The target is the B5 domain of the phenylalanine--tRNA ligase beta subunit from Porphyromonas gingivalis.

Target sequence: LKPHLISLSFEKVNSVIGRTIEPEMVRSILNSLEIRISKEEDGVMTLEVPRYRTDVTRDVDVIEEIMRIYGYNQVEL

Starting antibody Fv, numbered sequentially along each chain: VH: QVQLQESGPGLVKPSQTLSLTCSFSGFSFTNVLVALGWIRQPSGKGLEWLAYIYPLDLKFYNPSLKSRLTISKDTSKNQVSLKITSVTAADTAVYFCARTFGSVFVYWGQGTLVTVSS VL: DIQMTQSTSSLSASVGDRVTITCRASQRVGDNLAWYQQKPGKAVKLLIYYADRLYSGVPSRFSGSGSGTDYTLTISSLQQEDFATYFCQQGYNSPLTFGQGTKLEIK

Predicted structure:
Amino acid sequence: LKPHLISLSFEKVNSVIGRTIEPEMVRSILNSLEIRISKEEDGVMTLEVPRYRTDVTRDVDVIEEIMRIYGYNQVEL
Amino acid sequence: QVQLQESGPGLVKPSQTLSLTCSFSGFSFTNVLVALGWIRQPSGKGLEWLAYIYPLDLKFYNPSLKSRLTISKDTSKNQVSLKITSVTAADTAVYFCARTFGSVFVYWGQGTLVTVSS
Amino acid sequence: DIQMTQSTSSLSASVGDRVTITCRASQRVGDNLAWYQQKPGKAVKLLIYYADRLYSGVPSRFSGSGSGTDYTLTISSLQQEDFATYFCQQGYNSPLTFGQGTKLEIK
């Protein structure tokens, strides 16, 4: 079975979050969600989303997950 | 009471591999926004970022040094390690362990001096 | 690589002075700019992150400002314990890079 593919730009992540997030942090968050980056061109990622995540089908769903993790873990600073 | 303590060999001969260990306490290394990493400072000079590692083993290296660097962690020992191969006198520096939030180095160790000399 | 330039390598001042340290980036770094304090034999301390956010526990006499390529660290009334070396650092692009430092010395 093939994973679901979603295109997502770093620019859109940054726009929704409201600051320029380090690409390495975005990669760490995606890694924690078991979302693999299969391709990256011109600041746009092709994401492989696990099939068990039936609730993550669009780029905005991935951004929502990124925002959740980012928001809950900022207290470490 | 986050604490970071560097441990290193003090003296290393040219062409050998430099091994450094950072022992940490006062936190669990589980927050995916937080990395542990290494910065160095040659005597009288500026700071140079080397590498950092995230809890799920995602690693990032300074591109100018990447071919010589290996960062790793041992979560059972609360340790992060750095190896630098093929050292020269240019690798003489104080080496700092640090805990990040993103690209911000929030907590630093006191540093350990490593001298590369024949 | 983004070069971070602190044009003043050494600055002399007296207790009570207002001190400004500048940092220029070779390209835009937005709010991914931090300031650190270093004293010999001690752990480096974070002062300011995201250009203008004061880190918890840092005295309010420290402040950061700037955007784009030009950033400043200000100490509004210098104290004896503030004599140290100060570094800026950009976190916008890899590799992460630091300014060469500004040493603040007692006059």
């Amino acid at each position: 079975l093939k994973p679901h593919l979603i295109s997502l730009s770093f620019e859109k992540v940054n726009s929704v979050i409201g600051r320029t997030i380090e690409p390495e942090m975005v990669r760490s968050i995606l890694n924690s969600l078991e979302i693999r980056i299969s391709k990256e061109e011109d600041g746009v990622m092709t994401l492989e989303v696990p099939r068990y995540r039936t609730d993550v089908t669009r780029d905005v769903d991935v951004i929502e997950e990124i925002m959740r993790i980012y928001g809950y873990n900022q207290v470490e600073l | 009471q986050v604490q970071l303590q560097e441990s290193g060999p003090g003296l290393v001969k040219p062409s050998q591999t430099l091994s450094l260990t950072c022992s940490f306490s006062g936190f669990s290394f589980t927050n995916v926004l937080v990395a542990l990493g290494w910065i160095r400072q040659p005597s009288g000079k500026g700071l140079e970022w080397l590498a950092y590692i995230y809890p799920l083993d995602l690693k990032f290296y300074n591109p100018s040094l990447k071919s010589r660097l290996t960062i790793s962690k041992d979560t059972s020992k609360n340790q992060v390690s750095l190896k630098i191969t093929s050292v020269t006198a240019a690798d003489t520096a104080v080496y700092f362990c640090a805990r990040t939030f993103g690209s911000v180095f929030v907590y630093w160790g006191q540093g350990t001096l490593v001298t590369v000399s024949s | 690589d983004i070069q971070m330039t602190q044009s003043t390598s050494s600055l002399s001042a007296s207790v009570g002075d207002r001190v400004t340290i500048t940092c220029r980036a070779s390209q835009r770094v937005g709010d991914n700019l931090a300031w650190y304090q270093q004293k010999p034999g001690k752990a480096v301390k974070l002062l300011i992150y995201y250009a203008d956010r004061l880190y918890s526990g840092v005295p309010s006499r420290f402040s950061g400002s700037g955007s784009g390529t030009d950033y400043t660290l200000t100490i509004s009334s210098l104290q004896q314990e503030d004599f140290a070396t100060y570094f800026c650092q950009q976190g916008y692009n890899s590799p992460l890079t630091f300014g060469q430092g500004t040493k603040l010395e007692i006059k």

All structures and effects on binding described here are computer predictions, not laboratory measurements.

Heavy S103 lies against target E22 and hydrogen-bonds to it through both backbone and side chain. What happens with S to Y at position 103?

The change is predicted to be neutral, so the starting design remains the baseline, the best design so far on which each mutant is built. Tyrosine still touches target E22 and keeps the backbone bond, suggesting that the serine hydroxyl is dispensable.

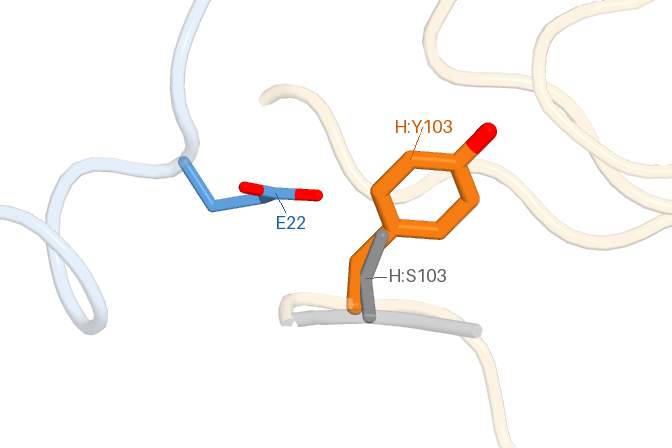
Heavy S to Y at position 103 beside target E22, with the old side chain gray, the new one orange and target residues blue. The close-ups each come from a single predicted structure, whose polar contacts are dashed; the text counts only contacts that most of the models share.

In CDR-H3, heavy F101 touches target M25, Q74, E76 and L77. How does F to I at position 101 fare?

This mutant ranks worse. Isoleucine contacts only target V75 and L77. Although still hydrophobic, it probably cannot span the surface that the broad ring covers.

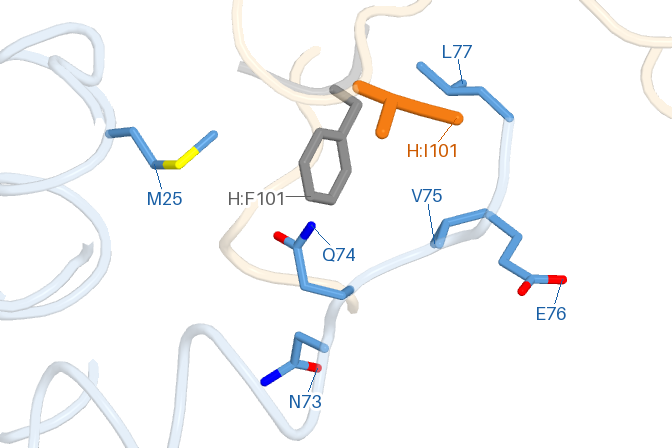
Heavy F to I at position 101, with target M25 and N73 through L77.

What follows from heavy V to T at position 32, where valine touches target I29 and S32 and its backbone hydrogen-bonds to target S28?

The change is predicted to diminish binding. Threonine keeps the backbone bond and the target S32 contact but loses target I29. The two side chains are similar in shape, so the likely cost is a hydroxyl where a methyl group meets a nonpolar surface.

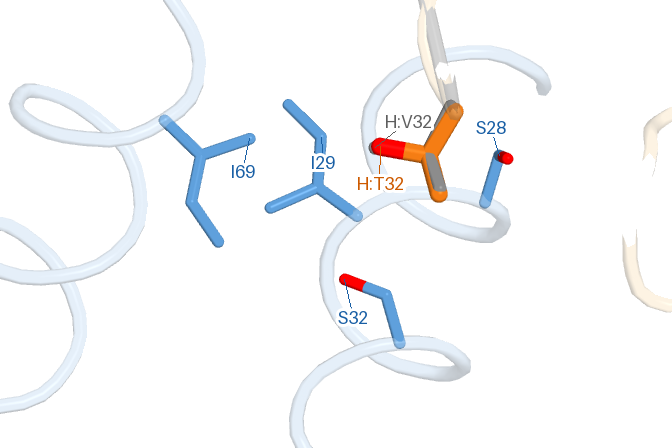
Heavy V to T at position 32, with target S28, I29, S32 and I69.

Heavy L58 rests against R27 and S28 on a target helix. What is the effect of L to W at position 58?

It is strongly disfavored by the calculation. No reliable binding arrangement emerges, so new contacts cannot be assigned. The indole may be too bulky to fit against the helix.

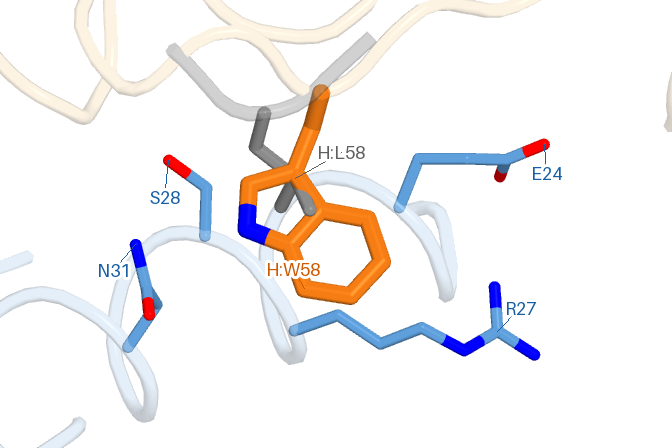
Heavy L to W at position 58, with target E24, R27, S28 and N31.

Heavy L33, in CDR-H1, sits among target M25, I29, Y70 and N73. How does L to M at position 33 compare?

The mutant ranks worse. Methionine keeps those partners and adds target I69, but nearby heavy N31 bonds to the side chain of target N73 instead of its backbone. Branched leucine may fit this largely hydrophobic patch better than a longer, more flexible chain.

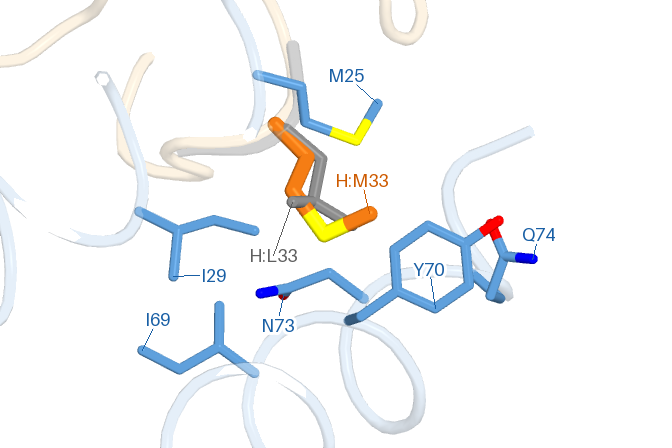
Heavy L to M at position 33, with target M25, I29, I69, Y70 and N73.

What does heavy S in place of L56 do, given that the leucine contacts target S32?

The change, L to S at position 56, is computed to be unfavorable. Serine gives up that contact for a hydrogen bond to target N31, and heavy R99 loses its salt bridge to target E76. The new bond apparently does not repay these losses.

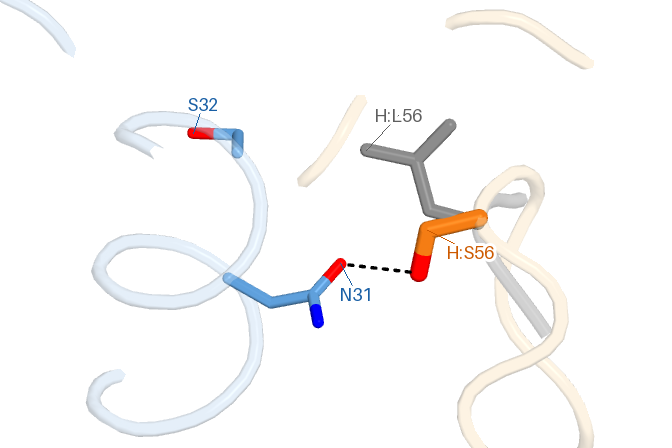
Heavy L to S at position 56, with target N31 and S32.

The ring of heavy F60 lies against target E24 and R27. Where does F to S at position 60 rank?

It ranks about level with the baseline and is not kept. Serine touches only target E24, while heavy L56 gains contact with target N31, including a backbone hydrogen bond. Such adjustments may offset the missing ring.

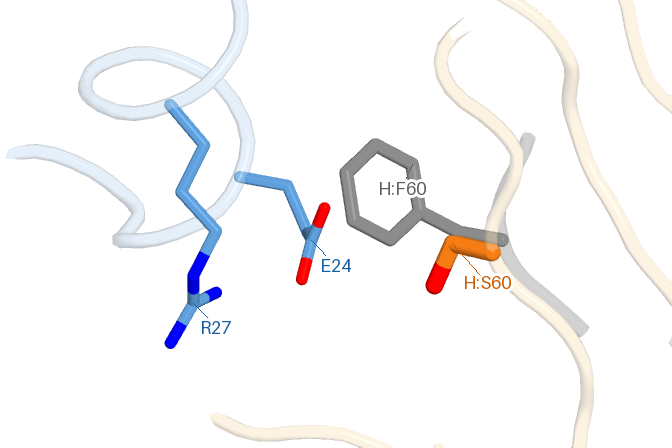
Heavy F to S at position 60, with target E24 and R27.

In CDR-L2, light Y50 leans on target R19. What comes of Y to W at position 50?

The change is predicted to be neutral, and tyrosine stays. Tryptophan retains target R19 and also reaches target L77. Either aromatic ring seems an adequate partner for the arginine.

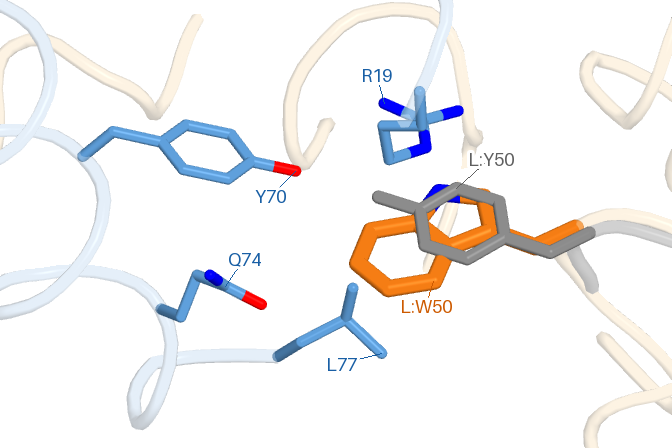
Light Y to W at position 50, with target R19, Y70, Q74 and L77.

Light Y49 is a framework residue in contact with target L77. How does the design respond to Y to E at position 49?

The change is predicted to be strongly deleterious, and the complex can no longer be modelled with confidence. A plausible reason is that charged glutamate offers the target leucine little of the nonpolar surface that a ring provides.

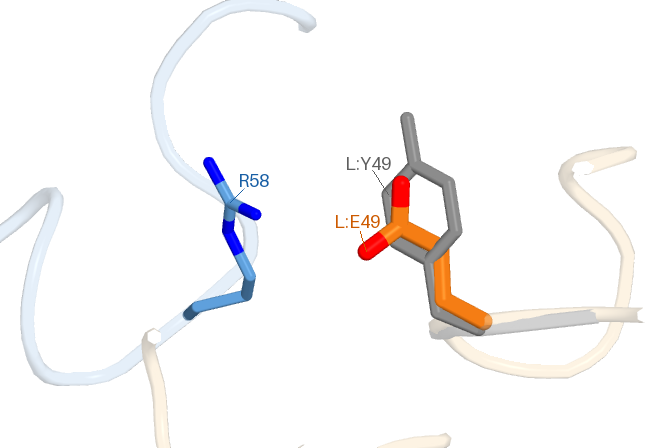
Light Y to E at position 49, with target R58 and the old binder laid onto the new pose.

The baseline still has heavy F60 against target E24 and R27. What about F to Q at position 60?

This mutant is disfavored by the calculation. Glutamine touches and hydrogen-bonds to target E24 but loses target R27. Serine loses that contact too without penalty, so the contacts do not readily explain the difference.

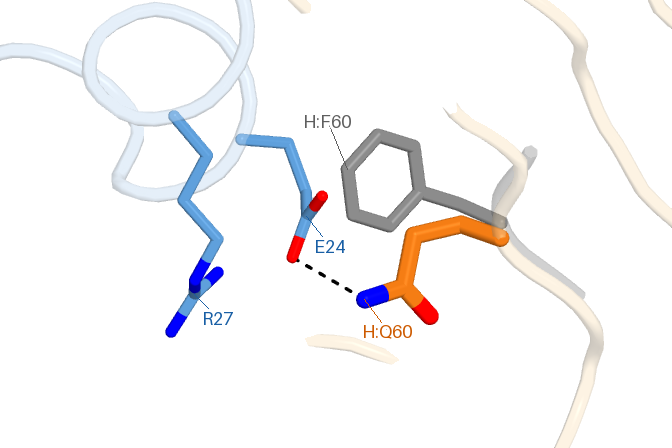
Heavy F to Q at position 60, with target E24 and R27.

Heavy G102, in CDR-H3, only grazes target E22 and M25. What results from G to N at position 102?

The change is predicted to boost binding, and this mutant becomes the baseline. Asparagine hydrogen-bonds to the backbone of target T20 and E22 and nestles against target I21 and M25. Its amide probably helps by filling unused space and pairing with the target loop's main chain.

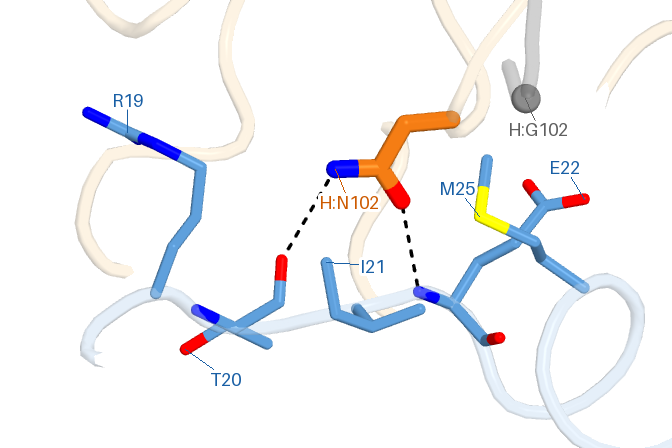
Heavy G to N at position 102, with target R19 through E22 and M25.

In this baseline, light N32 touches target T20. How does N to Q at position 32 fare?

It ranks slightly better and is carried forward. Glutamine keeps that contact and adds a hydrogen bond to target R19, perhaps because its extra methylene gives the amide more reach.

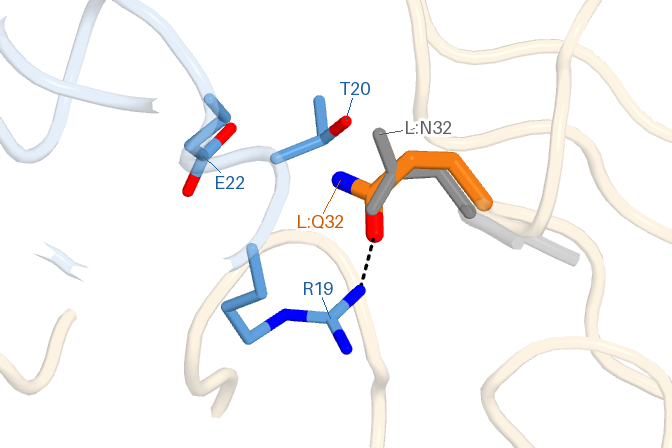
Light N to Q at position 32, with target R19, T20 and E22.

What is the effect of heavy V to I at position 34, where valine makes only marginal contact with target V75?

The calculation shows no real preference, so valine remains. Isoleucine meets target V75 more fully, but hydrogen bonds from heavy S103 to target E22 and from light Q32 to target R19 drop out. Gain and losses may cancel.

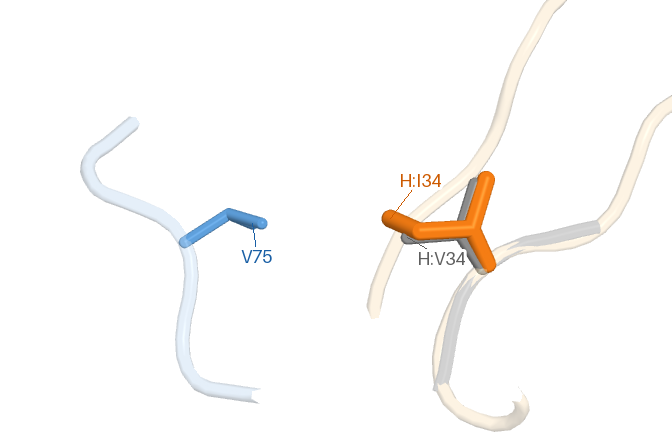
Heavy V to I at position 34, with target V75.

Light G91, in CDR-L3, just brushes target E22. What happens with G to Y at position 91?

The mutant ranks far worse. Tyrosine presses against target E22, which loses its hydrogen bonds with heavy Y52 and Y54, and heavy N102 parts from target I21. The ring probably crowds a polar network for which glycine leaves room.

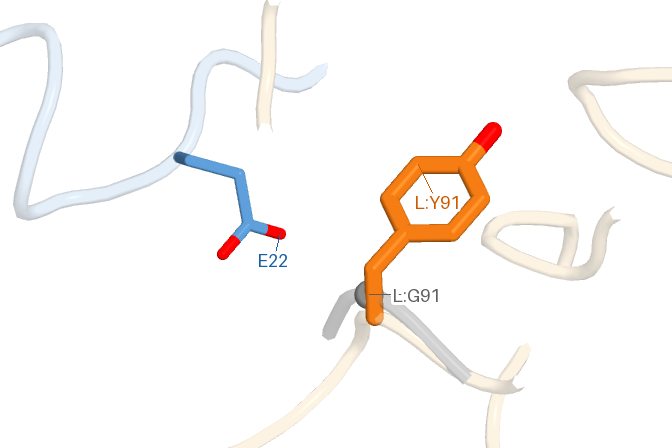
Light G to Y at position 91, with target E22.

Heavy N31 touches target N73 and hydrogen-bonds to its backbone. Where does N to H at position 31 leave the design?

The change is predicted to diminish binding sharply. Histidine contacts target V75 instead, and the bonds from the heavy S103 and light Q32 side chains to the target also disappear. The ring likely cannot reproduce the amide's bonding geometry.

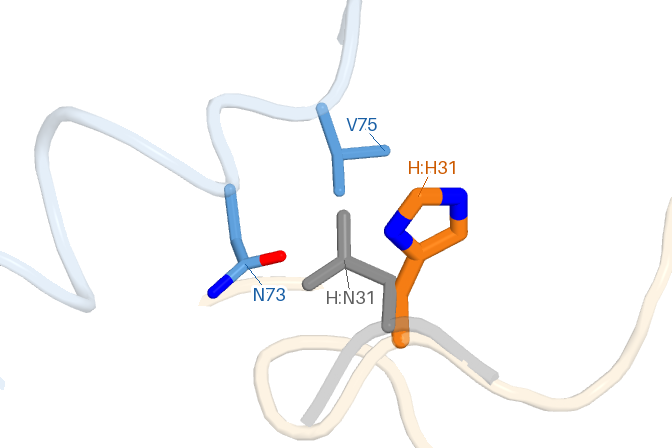
Heavy N to H at position 31, with target N73 and V75.

Heavy V106 scarcely reaches target L77. How does V to I at position 106 compare?

It is predicted to be neutral and is not adopted. Isoleucine makes fuller contact with target L77 while heavy F101 loses its own, so one hydrophobic contact seems merely to replace another.

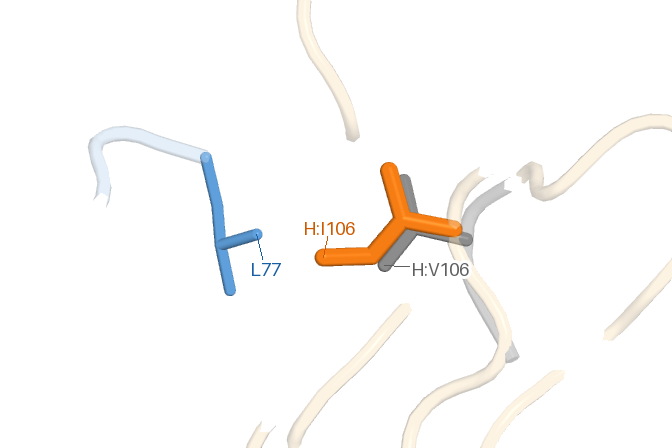
Heavy V to I at position 106, with target L77.

In the baseline, heavy Y54 hydrogen-bonds to target E22 and lies along target E24 and S28. What follows from Y to Q at position 54?

The change is computed to be highly unfavorable, leaving the antibody's placement uncertain. Glutamine can also form hydrogen bonds, which suggests that the ring's shape and reach are what matter.

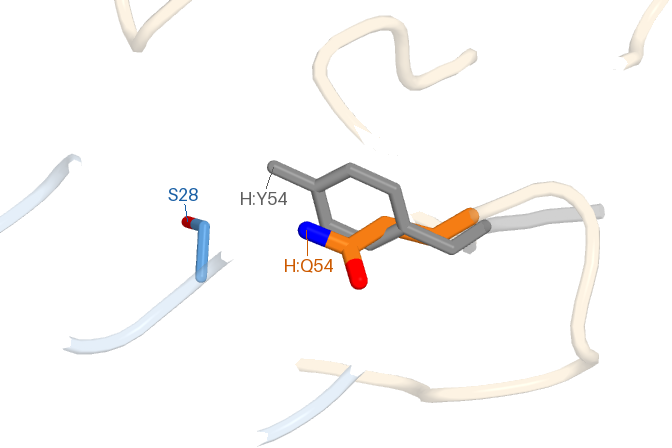
Heavy Y to Q at position 54, with target S28 and the old binder laid onto the new pose.

Light Y55 contacts target L77. What does Y to R at position 55 do?

It is predicted to be slightly beneficial and joins the baseline. Arginine keeps the contact and adds a hydrogen bond to the backbone of target L77, which heavy V106 now also touches. Its long stem probably supplies nonpolar surface while its tip donates the bond.

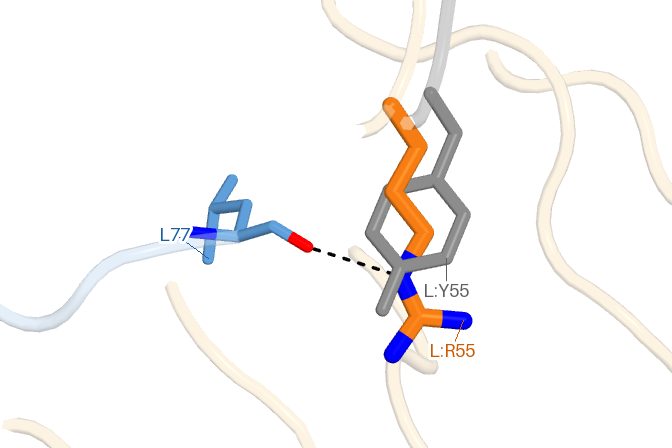
Light Y to R at position 55, with target L77.

The best design combines heavy G to N at position 102, light N to Q at position 32 and light Y to R at position 55. It ranks far better than the start, and its interface is predicted with confidence.

Its sequence: VH: QVQLQESGPGLVKPSQTLSLTCSFSGFSFTNVLVALGWIRQPSGKGLEWLAYIYPLDLKFYNPSLKSRLTISKDTSKNQVSLKITSVTAADTAVYFCARTFNSVFVYWGQGTLVTVSS VL: DIQMTQSTSSLSASVGDRVTITCRASQRVGDQLAWYQQKPGKAVKLLIYYADRLRSGVPSRFSGSGSGTDYTLTISSLQQEDFATYFCQQGYNSPLTFGQGTKLEIK

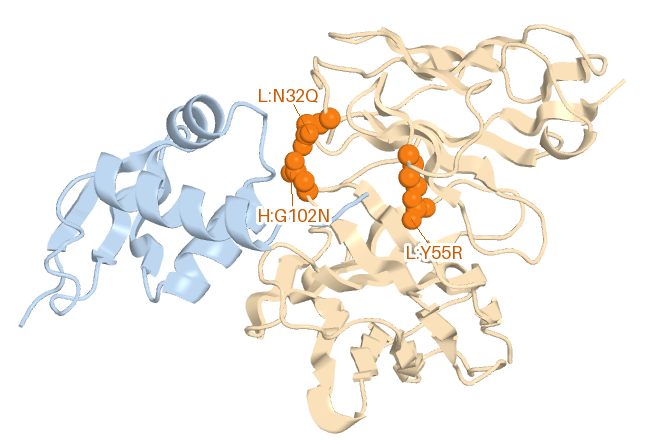
The whole final complex, with the target pale blue, the binder pale orange and the side chains that differ from the start as orange spheres.

What, then, does this target want from a binder? The predictions favor polar side chains that reach its loop backbone: asparagine at heavy 102 for target T20 and E22, asparagine at heavy 31 for target N73 and, more modestly, arginine at light 55 for target L77. Glutamine at light 32, bonded to target R19, adds a slight predicted benefit.

Elsewhere they favor well-fitted nonpolar surfaces. Heavy V32, L33, L56 and L58 provide branched aliphatic side chains against the target helices. Aromatic rings are preferred at heavy 54 beside target E24 and S28, at heavy 101 across target M25 and L77, and at light 49 against target L77. Heavy 34, 103 and 106 and light 50 tolerate the larger residues tried, without gain, while heavy 60 accepts serine but not glutamine.

The calculations argue against bulky rings at heavy 58 and light 91, histidine at heavy 31, and polar replacements for the key aliphatic and aromatic residues, even when a new hydrogen bond comes with the trade.